Variants of a minibinder against calmodulin

The target is calmodulin: MVDSLTEEQIAEFKEAFSLFDKDGDGNITTKELGTVMRSLGQNPTEAELQDMINEVDADGNGTIDFPEFLTMMARKMADTDTEEEIREAFKVFDKDGNGFISAAELRHVMTNLGEKLSDEEVDEMIREADVDGDGQVNYDEFVKMMLSK

The starting binder is: SIPTTMMKILFHLVMIALTESPEDRFFHLAMALVEEYKLIRLLKRLIAANPGDDGIREKARRGIRQAQRRLGRPQ

Modelled complex:
Amino acid sequence: MVDSLTEEQIAEFKEAFSLFDKDGDGNITTKELGTVMRSLGQNPTEAELQDMINEVDADGNGTIDFPEFLTMMARKMADTDTEEEIREAFKVFDKDGNGFISAAELRHVMTNLGEKLSDEEVDEMIREADVDGDGQVNYDEFVKMMLSK
Amino acid sequence: SIPTTMMKILFHLVMIALTESPEDRFFHLAMALVEEYKLIRLLKRLIAANPGDDGIREKARRGIRQAQRRLGRPQ
Repeated sequence: MVDSLTEEQIAEFKEAFSLFDKDGDGNITTKELGTVMRSLGQNPTEAELQDMINEVDADGNGTIDFPEFLTMMARKMADTDTEEEIREAFKVFDKDGNGFISAAELRHVMTNLGEKLSDEEVDEMIREADVDGDGQVNYDEFVKMMLSK
Repeated sequence: SIPTTMMKILFHLVMIALTESPEDRFFHLAMALVEEYKLIRLLKRLIAANPGDDGIREKARRGIRQAQRRLGRPQ
């Protein structure tokens, strides 16, 4: 699993690990995990944080080191459920169920997640995905964006 | 591209809210951070590529500050 990752992917995951591990001691605690989640607009309970740590903590010491983190990331990257996740996310964006994501729908989801993107940023996201120029993002365009490198 | 990376960040944040699996939530959280850091790098490259365009450079700097704020890094 881990040996299926490129050196570039490993470097990216190391950078992500360093954002969790703010004091640089090589371990992610529930406190550090909670701090990151709250900075991204999430409000996890202590039980949720502990569950997240426990799922990854192979040696049972209550924290996650980089080898454990990297092992989890490698396993999830090999997961074949990506299309189902993309479909579930699309349904959240496409409130009307019409097969398209509009700028208004995208803005609504961002507000519910606590994100404040400018109207210009939203428009740019739509333009990037909107290959046919209709001002909306259909499912195929959304899939291509999510699977793109 | 910068807009694609922004959409990926939103995708992963949505998945954190939707999934009930603690490991899947951790994965999507980590991926959101990977994409945020990538966004910052892309914006820095945009600044470096446009030394004579103050409009693009200021817009990119604003984007970097917003991404750093989302990561809990004030500036």

Every structure and every effect on binding described here is computed, not measured.

1. Imagine a mutant that differs from the starting binder, our first parent sequence, only by K8I+P22V+L33F. Binder Lys8 touches target Met146 and Ser148, Pro22 meets target Asp51, Met52 and Glu55, and Leu33 rests on target Leu19, Phe20, Val36 and Leu40. How would affinity compare? It is predicted to be lower. No reliable bound structure emerges, so contacts cannot explain why.

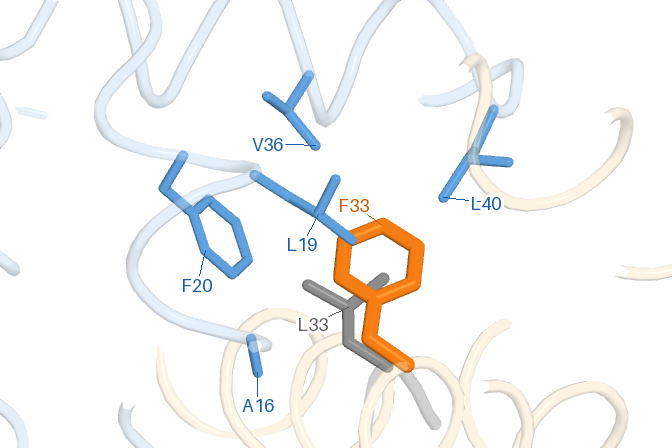
L33F, with the old side chain gray, the new one orange, and target residues including Leu19, Phe20 and Val36 blue. Throughout, dashed lines are the polar contacts of just the one model drawn; a bond that most other predictions lack is treated as absent in the text.

2. Binder Phe26, in helix 2, sits among target Phe20, Leu33, Met52, Val56, Ile64, Phe69 and Met72. What is F26S likely to do to binding? Diminish it, the prediction says. Serine cannot be placed with confidence, but such a small polar group presumably leaves this hydrophobic pocket unfilled.

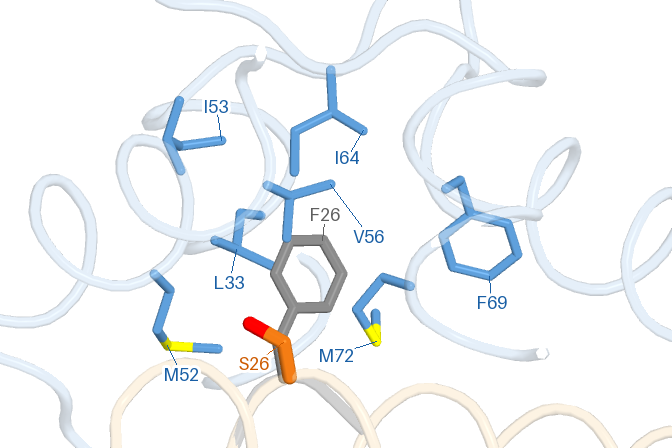
F26S, with target Leu33, Met52, Val56 and Phe69.

3. Along binder helix 2, Pro22 lies by target Met52, Leu29 by target Phe20 and Met37, and Val34 by target Glu12 and Phe13. Is P22Y+L29F+V34W deleterious? Yes, by prediction. The modelled arrangement is uncertain; three added aromatics may crowd the interface, but none can be singled out.

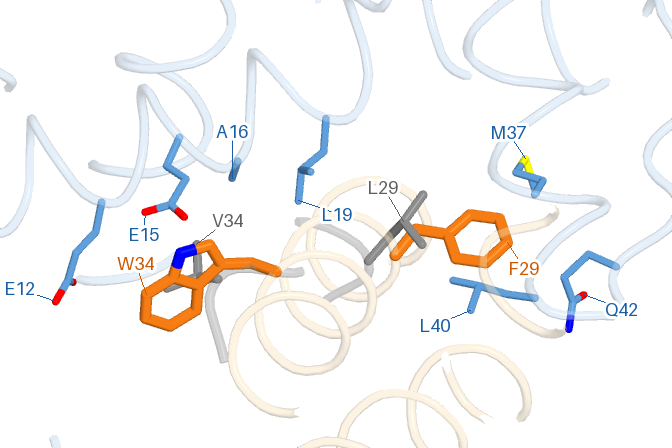
L29F and V34W, with target Glu12, Leu19, Met37 and Leu40.

4. Binder Gln66, in helix 3, only grazes target Glu121. If Q66Y were built, would it beat the parent sequence? Probably not; they are predicted to be even. Tyrosine hydrogen-bonds to the backbone of target Lys116, but binder Arg41 loses its salt bridge to target Glu15, perhaps offsetting that.

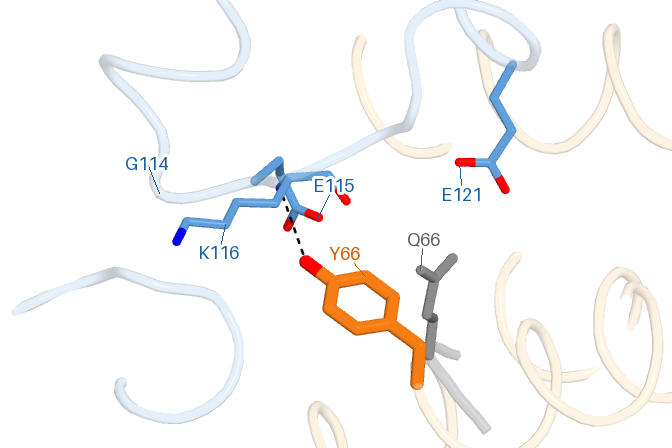
Q66Y, with target Lys116 and Glu121.

5. Suppose that same peripheral glutamine undergoes Q66K instead. How would affinity compare? Predicted affinity is roughly unchanged, although lysine forms a salt bridge with target Glu121. Both replacements suggest that this position matters little. The starting binder remains the parent sequence.

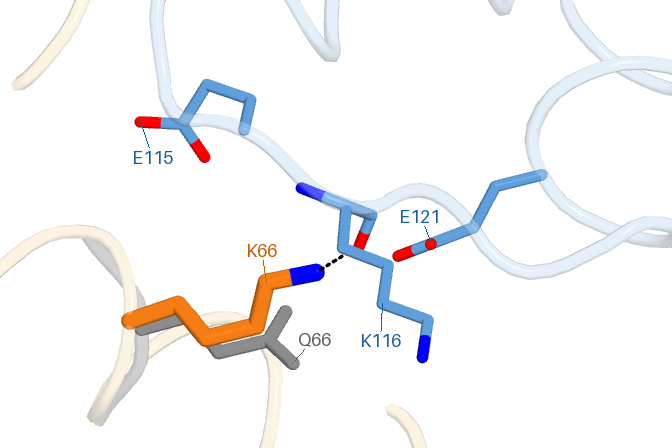
Q66K, with target Glu115, Lys116 and Glu121.

6. Binder Glu36, in helix 2, scarcely reaches target Leu40. What is E36Y likely to do? It is predicted to enhance binding greatly, and this mutant becomes the parent sequence. Tyrosine lies against Leu40 and hydrogen-bonds to target Glu115, while binder Arg70 also gains contact with Leu40. The likely benefit is covering a hydrophobic side chain while removing negative charge near an acidic one.

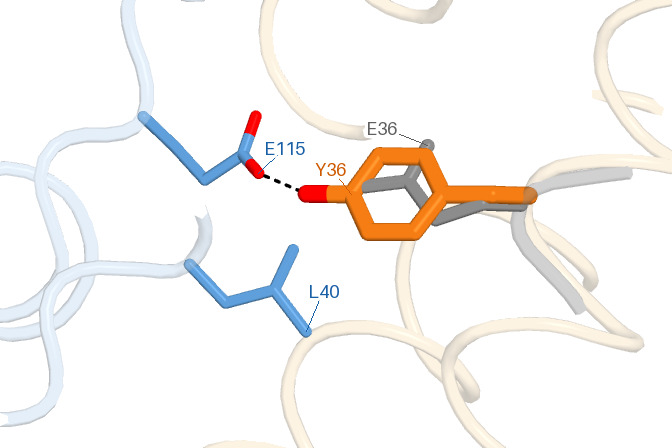
E36Y, with target Leu40 and Glu115.

7. Binder Phe11, in helix 1, presses against target Ile86, Ala89 and Met146. Is F11A deleterious? Yes, computed binding weakens. Alanine keeps only Met146, which binder Met7 no longer touches. A methyl group seems too small to span this nonpolar patch.

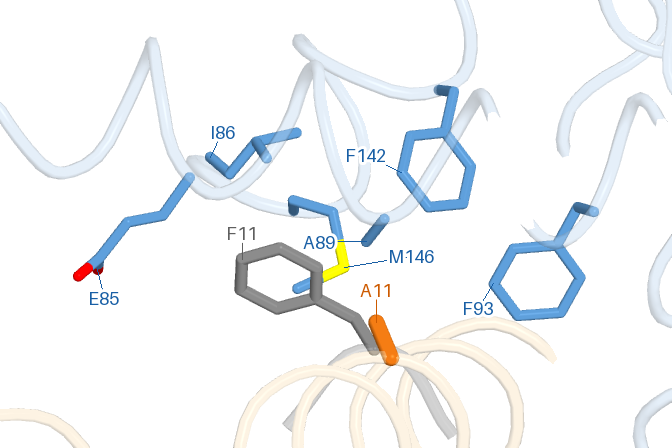
F11A, with target Ile86, Ala89 and Met146.

8. Binder Leu33 now contacts target Ala16, Leu19, Phe20 and Val36. Would an L33N mutant beat the parent sequence? It is expected to fall short. Asparagine retains only Leu19, and despite new polar contacts elsewhere, its amide probably suits these hydrophobic surroundings poorly.

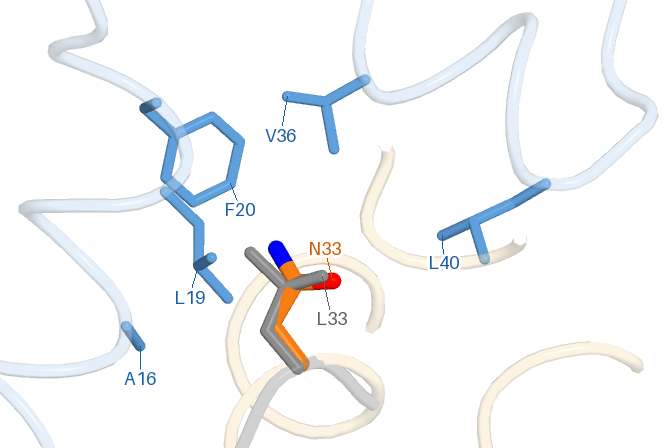
L33N, with target Ala16, Leu19, Phe20 and Val36.

9. Early in helix 1, binder Pro3 rests on target Glu124, Met125 and Glu128. With P3H as the only difference, how would affinity compare? It is computed to be comparable, so proline stays. Histidine keeps those neighbours and hydrogen-bonds to Glu124, but binder Thr4 loses its hydrogen bond to Glu128 and binder Leu10 leaves Met125. The changes may cancel.

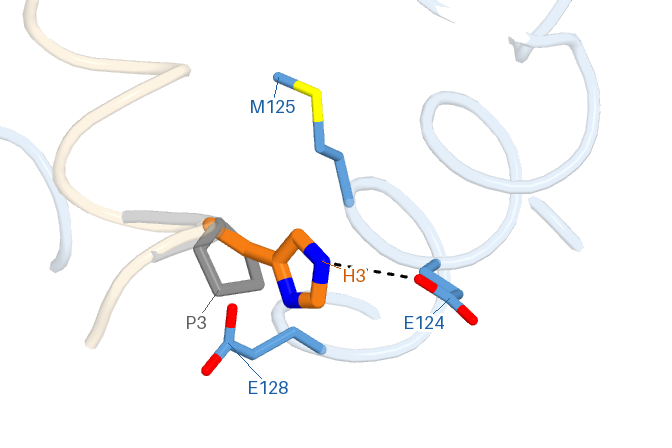
P3H, with target Glu124, Met125 and Glu128.

10. Binder Met7 nestles among target Leu106, Met125, Phe142, Met145 and Met146. Binder Leu13 touches target Leu40 and Leu113, and binder Arg70 pairs with target Glu115 while hydrogen-bonding to nearby backbone. What is M7D+L13A+R70K likely to do? Predicted binding diminishes sharply. Aspartate finds no stable contact, alanine keeps only Leu113, and lysine holds target Ser39 and Leu40 but loses the salt bridge. Charge in a hydrophobic pocket is a plausible cause, though any of the replacements could contribute.

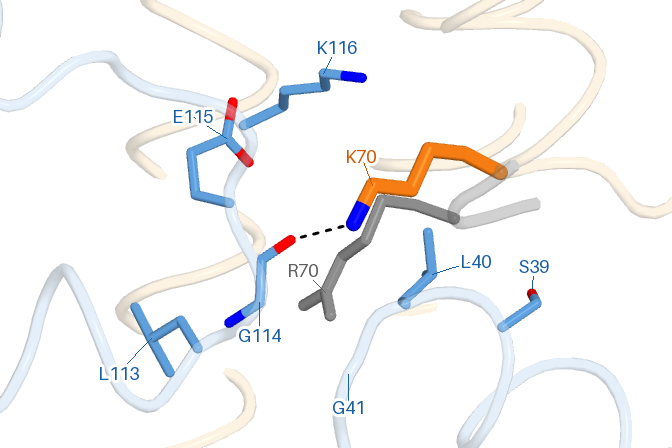
R70K, with target Ser39, Leu40, Leu113 and Glu115.

11. Binder Glu23, early in helix 2, touches target Met72 and Lys76 and forms a salt bridge with target Arg75. Is E23Y deleterious? Yes, severely so in the prediction. Tyrosine adds contacts with target Glu55 and Val56, yet the salt bridge gives way to a hydrogen bond, and binder Arg25 and Phe26 lose some packing. The charge pair may matter here, or the ring may displace its neighbours.

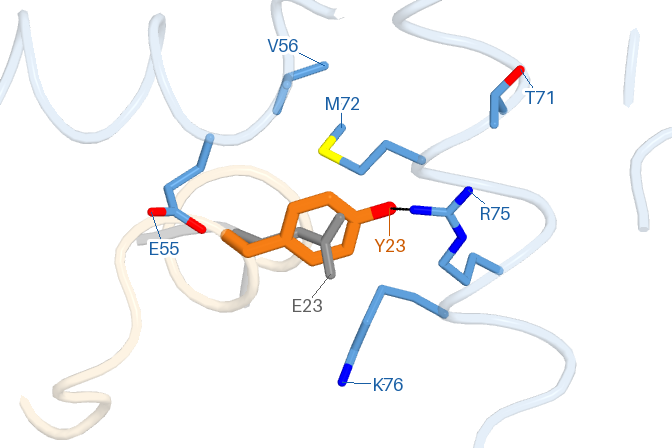
E23Y, with target Glu55, Met72, Arg75 and Lys76.

12. Binder Ser1 hydrogen-bonds to target Glu128, Ala17 brushes target Gln42, and Phe27 lies across target Met72, Met73, Lys76 and Met77. Would S1A+A17G+F27L beat the parent sequence? Probably not; it is predicted to fall short. The hydrogen bond disappears, glycine makes no lasting contact, and leucine keeps only Met73 and Lys76. Reduced methionine coverage could be responsible, but it is not tested alone.

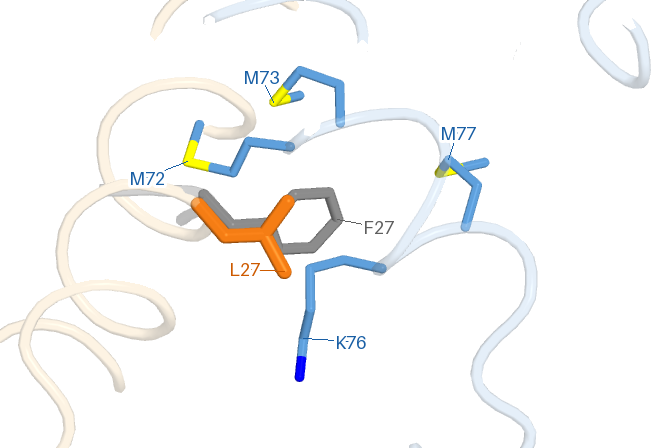
F27L, with target Met72, Met73, Lys76 and Met77.

13. Return to binder Leu33, against target Ala16, Leu19, Phe20 and Val36, and imagine L33V. How would affinity compare? Predicted affinity is higher, and L33V joins E36Y in the parent sequence. Valine gives up Val36 but keeps the rest; binder Leu29 gains target Leu33, while binder Phe26 loses Phe20. These contacts do not clearly explain the gain. Given the asparagine result, the site may prefer a side chain both compact and nonpolar.

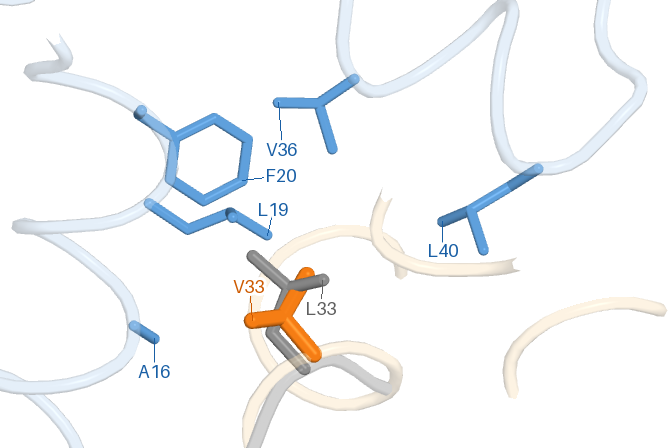
L33V, with target Ala16, Leu19, Phe20 and Val36.

14. Binder Met6 touches target Glu121 and Met125, while binder Ala17 and Lys38 merely skim target Gln42 and Glu12, respectively. What is M6R+A17R+K38R likely to do? It is expected to enhance binding, and all three replacements enter the parent sequence. Arg6 forms a salt bridge with Glu121 while lying along target Leu117 and Met125. Arg17 touches target Leu113 and hydrogen-bonds to Gln42 and the backbone of target Gly41 and Asn112. Arg38 pairs with Glu12. Arginine's reach and charge plausibly suit this acidic target, though each replacement's share is unknown.

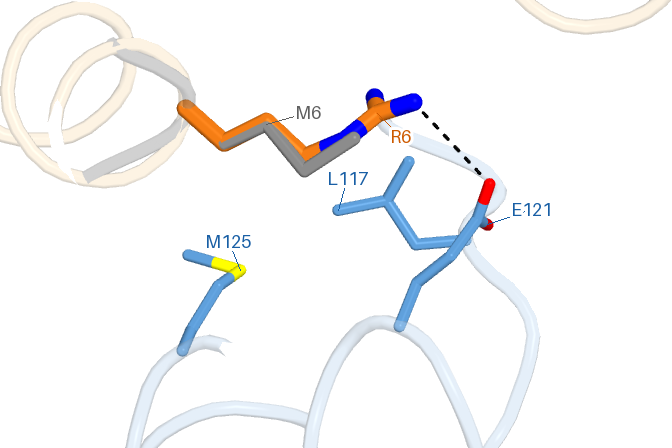
M6R, with target Leu117, Glu121 and Met125.

15. Binder Met7 reaches target Leu106 and Phe142 in a methionine-lined pocket, Val33 meets target Ala16, Leu19 and Phe20, and Lys59 pairs with target Glu120. Is M7V+V33M+K59R deleterious? Yes, the predicted loss is large. Val7 misses Leu106 and Phe142, Met33 trades Ala16 for target Val36, and Arg59 adds a salt bridge to target Glu124. An underfilled pocket at binder position 7 or excess bulk at 33 may outweigh that addition.

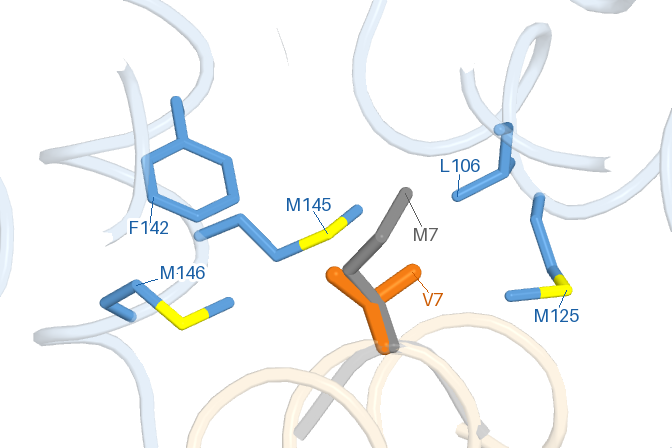
M7V, with target Leu106, Met125, Phe142 and Met145.

16. Binder Arg25 lies along target Met37 and Met52, Phe26 fills the pocket around target Ile64, and Leu29 touches target Phe20, Leu33 and Met37. If built, would R25K+F26L+L29F beat the parent sequence? Probably not; its computed binding is weaker. Phe29 gains target Val36 and Leu40, but Lys25 hardly reaches Met52, and Leu26 loses target Val56, Ile64 and Phe69. This fits a need for bulk at binder position 26 without isolating it.

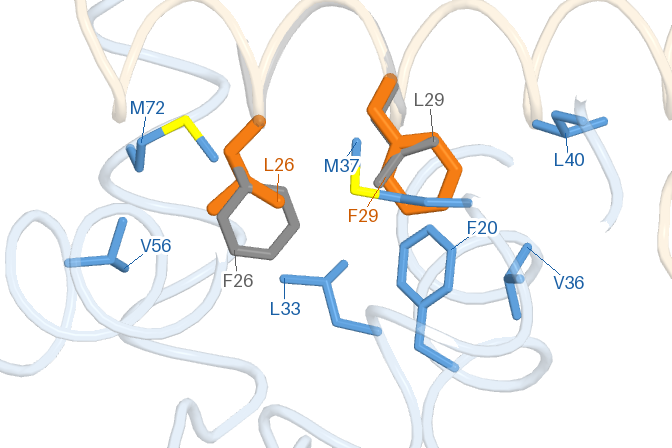
F26L and L29F, with target Phe20, Leu33, Val56 and Met72.

The best design overall is mutant 14, carrying M6R+A17R+L33V+E36Y+K38R. Its interface is confidently modelled, and it is predicted to bind far better than the starting binder.

Its sequence is: SIPTTRMKILFHLVMIRLTESPEDRFFHLAMAVVEYYRLIRLLKRLIAANPGDDGIREKARRGIRQAQRRLGRPQ

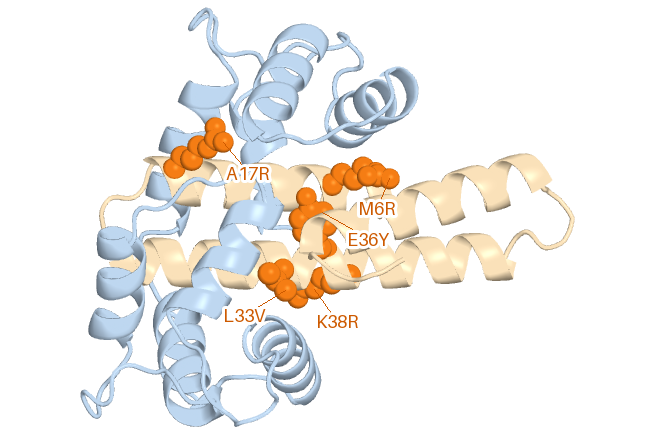
The final complex, with the target pale blue, the binder pale orange, and side chains that differ from the start as orange spheres.

What, then, does calmodulin want from a binder? The predictions favor hydrophobic anchors on two helices. Single replacements support phenylalanine at binder positions 11 and 26, while combined mutants suggest keeping Met7 and Phe27. At binder position 33, compact, nonpolar valine fares best among the residues tried. At 36, tyrosine gives a large predicted gain, offering a ring to target Leu40 and a hydrogen bond to target Glu115.

Around that core, the predictions favor arginines at binder positions 6, 17 and 38 as a group, glutamate at 23 opposite target Arg75 and, less certainly, arginine at 70. They disfavor shrinking the anchors, putting polar groups into hydrophobic pockets, and placing tyrosine at 23. Extra polar contacts at binder positions 3 and 66 bring no predicted advantage, so a new contact needs weighing against whatever it disturbs.